Student: The target is a C-type lectin domain-containing protein from Calyptratae: MAGSLFNFKWVVILLAIIKVTKGTPHDKWQKVDEAGKIFIEQEQKFTWFEANNECAVRNMTLIAVDTFEKNQVIDSLLRKKFHVSPNLWIGGSDLDQEGKFIWTSTGKMFDFTNWQHQQPDNSKNEGHCVHYRINSDFEWNNAPCWRKMGFICEEN

The starting nanobody, numbered sequentially along its chain, is: QVQLVESGGGLVQAGGSLRLSCAASGFWDNVKIMHWYRQAPGKEREWVAAIVDPSGLTHYADSVKGRFTISRDNAKNTVYLQMNSLKPEDTAVYYCNVLPRLEGGGLKNYWGQGTQVTVSA

All structures and outcomes here are computed predictions rather than measurements.

What does D53S/R101N do to the binder?

Tutor: It scores far below the starting design. Binder Asp53 only grazes target Asp96, but Arg101 in CDR3 hydrogen-bonds to the target's Thr104 backbone and rests against Ser105 and Thr106. The mutant has no reliable pose, perhaps because asparagine cannot reach as far.

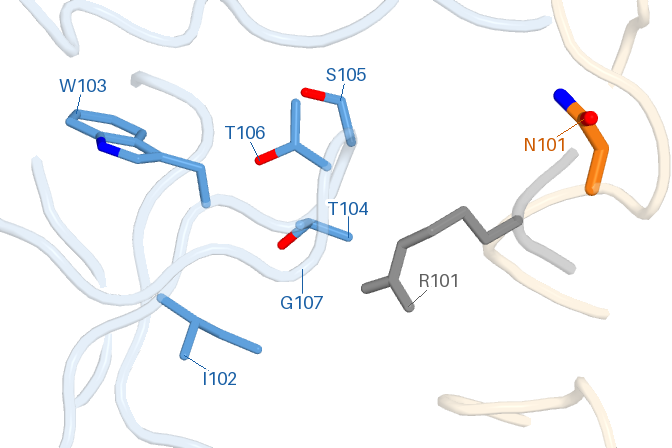
R101N laid onto the starting pose, with the old side chain gray, the new one orange and target residues, including Thr104 and Ser105, blue. These views use one predicted model apiece and draw its polar contacts as dashes; a bond that most other predictions lack is treated as absent in the text.

Student: What about L99M/R101Y?

Tutor: This pair is predicted to be very harmful. It alters binder Leu99, which lies against target Asn52, and replaces the flexible arginine with a stiff ring. No convincing complex emerges, and either mutation could be responsible.

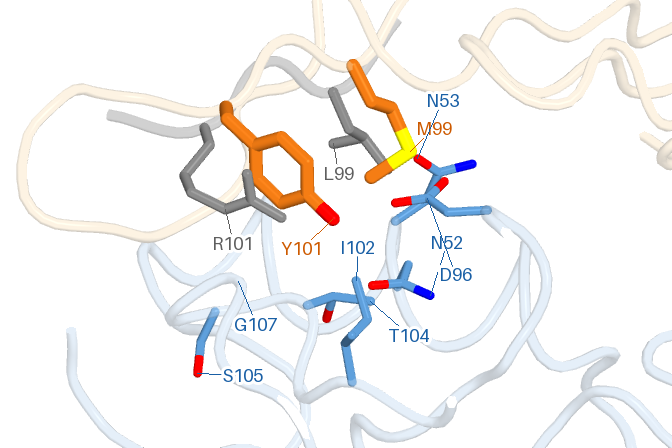
L99M/R101Y near target Asn52, Asn53, Thr104 and Ser105.

Student: And G105P/N109M?

Tutor: It scores far below the start. In CDR3, Gly105 brushes target Ser105, while Asn109 hydrogen-bonds to target Asn53 and touches Ala56. Proline restricts the backbone and methionine lacks the amide, but without a dependable pose, neither explanation is established.

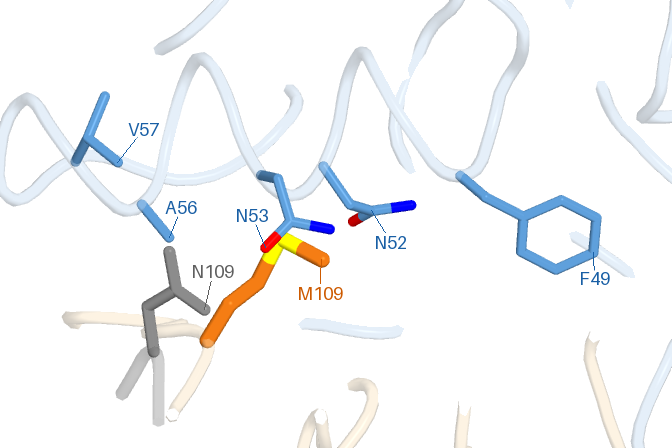
N109M laid onto the starting pose near target Asn53 and Ala56.

Student: What happens with R101N alone?

Tutor: It is predicted to be severely damaging. This mutation is enough to leave the binder's placement uncertain, suggesting that arginine's reach and hydrogen bond to the target's Thr104 backbone help anchor CDR3.

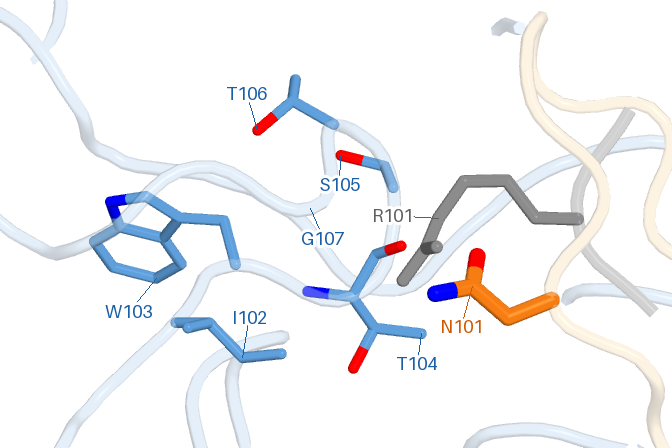
R101N beside target Thr104, Ser105 and Thr106.

Student: How does N97F/R101K/G106A/N109K fare?

Tutor: It scores far below the start. All four original CDR3 residues make hydrogen bonds: Asn97 and Asn109 to target Asn53, Arg101 to target Thr104, and Gly106, backbone to backbone, with target Ser105. Keeping a positive charge at 101 is not enough to give this combination a credible pose.

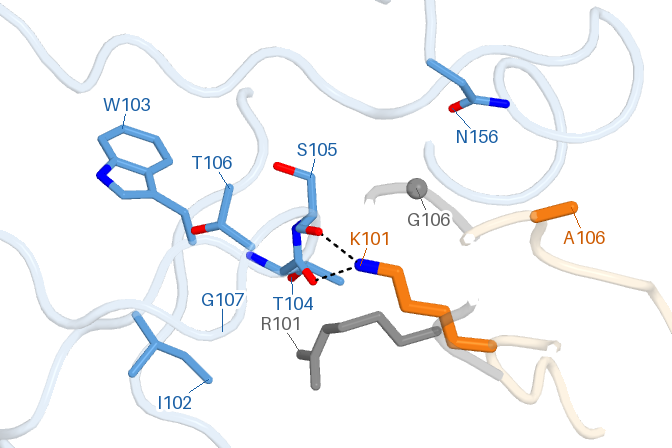
R101K and G106A near target Thr104, Ser105 and Asn156.

Student: And N97D/G106A?

Tutor: That is predicted to be strongly deleterious. Aspartate puts a charge where an amide bonds to target Asn53, and alanine may hinder the turn beside target Ser105. Both are guesses, since the modelled complex is unreliable.

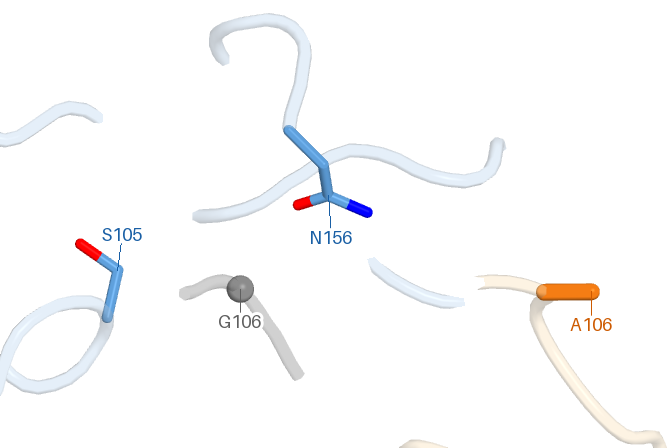
G106A laid onto the starting pose near target Ser105 and Asn156.

Student: What does I33F/N109V do?

Tutor: It scores below the start, which remains the working design. Ile33 in CDR1 sits against target Trp48, and phenylalanine adds bulk there, while valine cannot reproduce binder Asn109's side-chain hydrogen bonding. The pose is too uncertain to show what either new residue does.

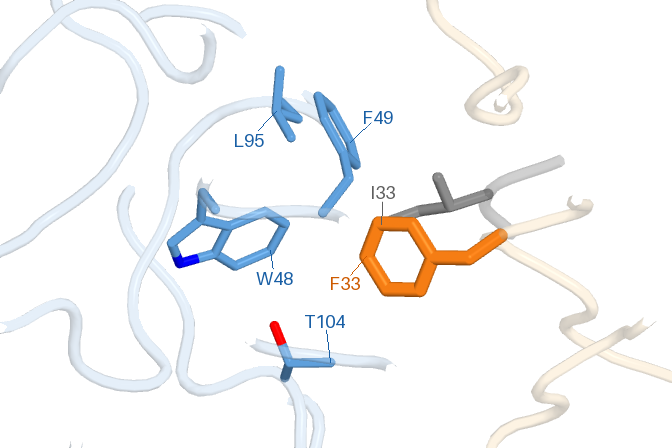
I33F among target Trp48, Phe49, Leu95 and Thr104.

Student: How about I33F/P54K/P100E/N109A?

Tutor: It scores far above the start and becomes the working design. Where isoleucine meets only target Trp48, Phe33 also reaches Phe49, Leu95 and Thr104, a largely hydrophobic patch suited to an aromatic ring. Lys54 in CDR2 keeps proline's contact with target Asp96, and CDR3 position 100 has no steady contact before or after. Binder Ala109 gives up the hydrogen bond and merely skims target Asn53 and Ala56, while framework Trp47 gains contact with target Thr47. The ring is a plausible contributor, but no single mutation can take the credit.

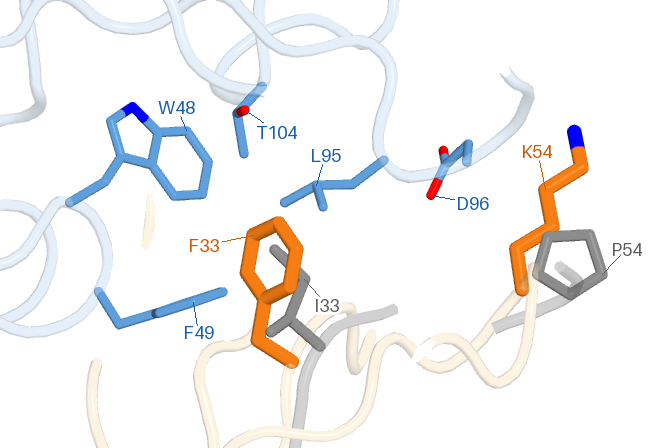
I33F and P54K with target Trp48, Phe49, Leu95, Asp96 and Thr104.

Student: From there, what about F33W/N97I/R101N/G106N?

Tutor: It is predicted to be highly damaging. There is no trustworthy pose, though tryptophan may overfill the space around binder Phe33, and isoleucine has no amide to offer target Asn53. The design also removes the glycine beside target Ser105 and includes R101N, harmful alone earlier.

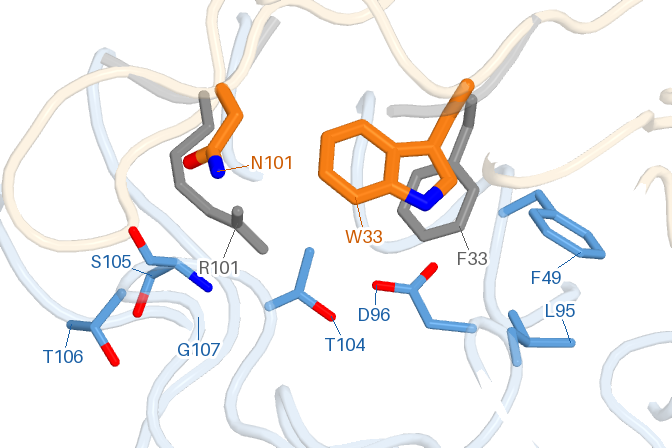
F33W and R101N laid onto the working design's pose near target Phe49, Leu95 and Thr104.

Student: What if A109N restores the original asparagine?

Tutor: The reversion scores far below the working design. Although binder Asn109 bonds to target Asn53 in the start, here it leaves no convincing pose. This background seems to prefer the small alanine, for reasons its faint contacts do not explain.

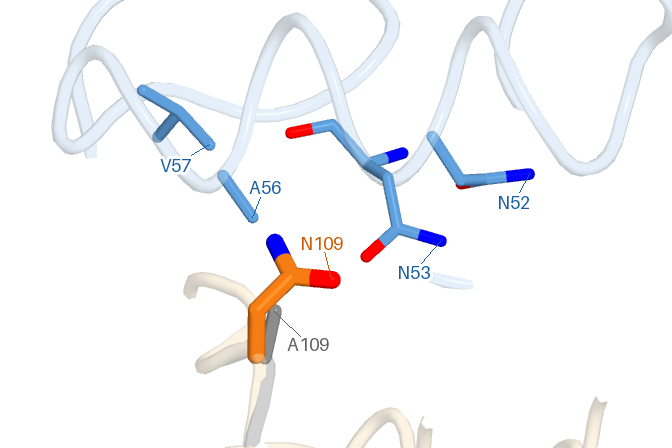
A109N laid onto the working design's pose near target Asn53 and Ala56.

Student: And G105E?

Tutor: It is predicted to be neutral and is not kept. Glycine's glancing contact with target Ser105 disappears, as does binder Gly106's backbone hydrogen bond to that serine. That bond therefore seems dispensable here.

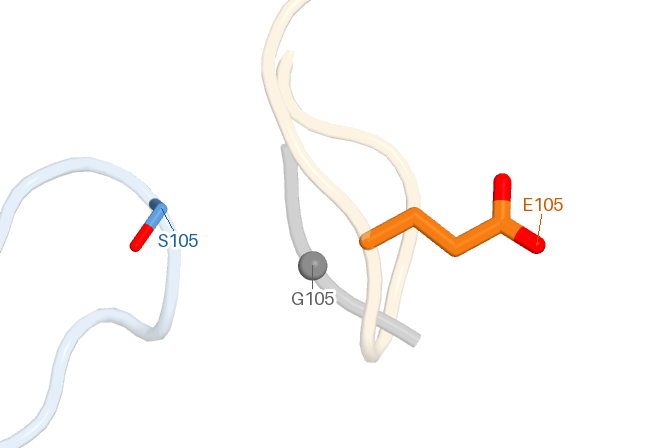
G105E beside target Ser105.

Student: What does L57S/L102I do?

Tutor: This pair is predicted to be helpful, and both mutations carry forward. In CDR2, Leu57 lightly touches target Leu95 and His128, whereas serine brushes only Leu95. In CDR3, Ile102 just reaches target Asn156, where leucine has no steady partner, and Arg101 loses contact with target Thr106. These small shifts do not explain the gain.

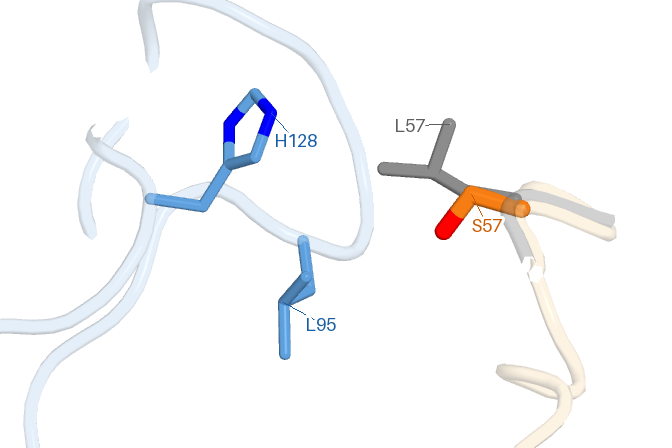
L57S near target Leu95 and His128.

Student: How does K32V fare?

Tutor: It scores above the working design and replaces it. Lys32 in CDR1 forms a salt bridge with target Asp96, while valine only grazes target Thr104. However, binder Arg101 regains target Thr106 and Trp111 settles against target Asn53, although Trp47 loses target Trp146 and Leu107 loses target Asn52. Exposed salt bridges often contribute little because water competes for both charges, so the repacking may outweigh this one.

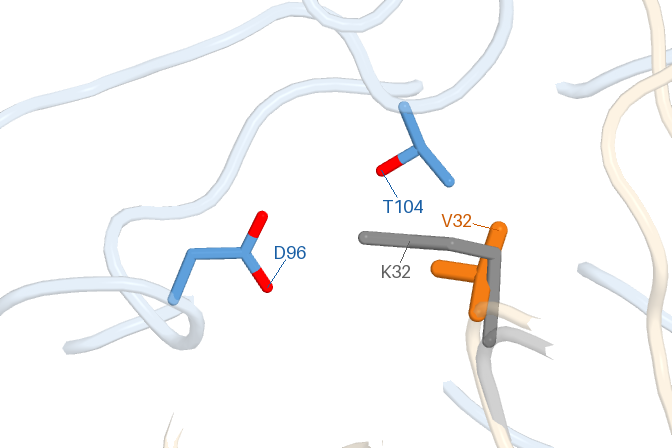
K32V near target Asp96 and Thr104.

Student: What about S55E?

Tutor: It is predicted to be deleterious. Ser55 in CDR2 hydrogen-bonds to the target's Leu95 backbone and sits against Asp96. Glutamate stays beside that aspartate but cannot donate the bond, and the like charges may repel. A new hydrogen bond from binder His35 to target Asn53 apparently does not compensate.

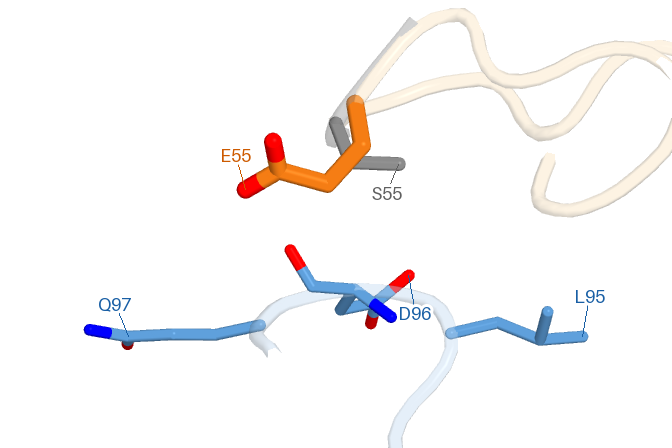
S55E beside target Leu95, Asp96 and Gln97.

Student: And I102T?

Tutor: It is predicted to be tolerated, scoring about level, so the working design keeps isoleucine. Threonine loses only a marginal contact with target Asn156, suggesting that this contact matters little.

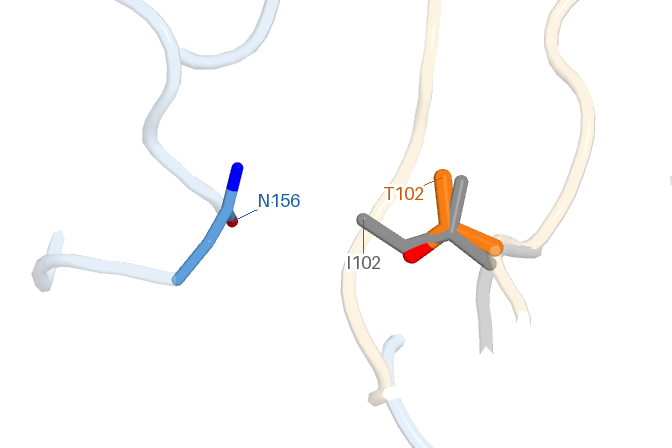
I102T near target Asn156.

Student: What does H35Y/S55G/G105E/L107M do?

Tutor: It scores below the working design. Tyr35 in CDR1 keeps histidine's contact with target Phe49 and adds Asn53, but binder Gly55 loses the hydrogen bond to target Leu95. In CDR3, Met107 retains target Thr61 and Thr104 and adds Ser105, yet lacks leucine's backbone bond to Thr61. Of glycine's light contacts, binder Glu105 keeps only target Asn156. Binder Leu99 also leaves target Asn53, and Gly106 loses its backbone bond. The missing hydrogen bonds may outweigh the added packing, though the effects cannot be separated.

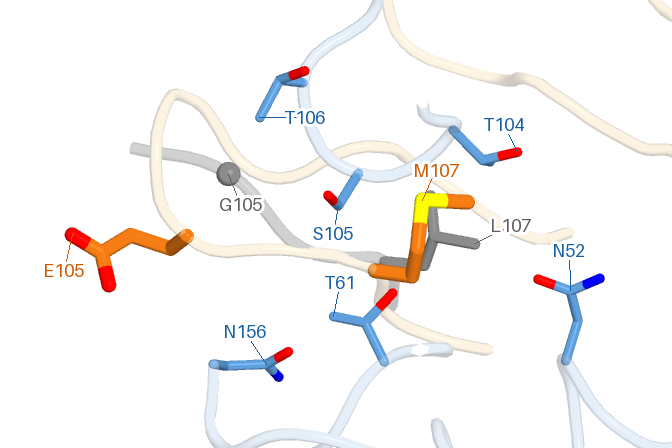
L107M and G105E near target Thr61, Thr104, Ser105 and Asn156.

Student: Which design is best overall?

Tutor: The one carrying K32V/I33F/P54K/L57S/P100E/L102I/N109A, which scores far above the start and has a confidently predicted interface.

Its sequence is: QVQLVESGGGLVQAGGSLRLSCAASGFWDNVVFMHWYRQAPGKEREWVAAIVDKSGSTHYADSVKGRFTISRDNAKNTVYLQMNSLKPEDTAVYYCNVLERIEGGGLKAYWGQGTQVTVSA

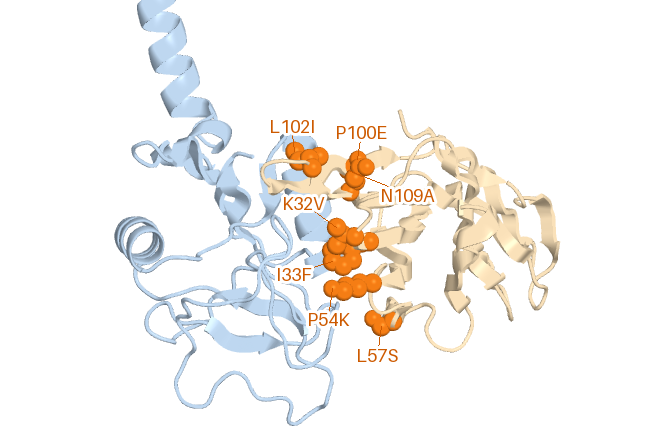
The final complex, with the target pale blue, the binder pale orange and side chains that differ from the start as orange spheres.

Student: So what does this target want from a binder?

Tutor: The predictions favor covering the target's Trp48, Phe49 and Leu95 with rings and nonpolar side chains: binder Phe33, supported by His35, Trp47, Ala50, Val52 and His59. Hydrogen bonds surround that patch. Binder Tyr37 and Asn97 offer polar groups to target Asn53, and the Leu107 backbone meets target Thr61, though these are never tested alone.

Single mutations support a long arginine at binder position 101 reaching the target's Thr104 backbone, a small donor like serine at 55, alanine over asparagine at 109, and valine over lysine at 32. Binder positions 102 and 105 allow some variation. The predictions argue against shortening Arg101, placing an acid at 55 beside target Asp96, or keeping a residue merely because it makes a hydrogen bond or salt bridge.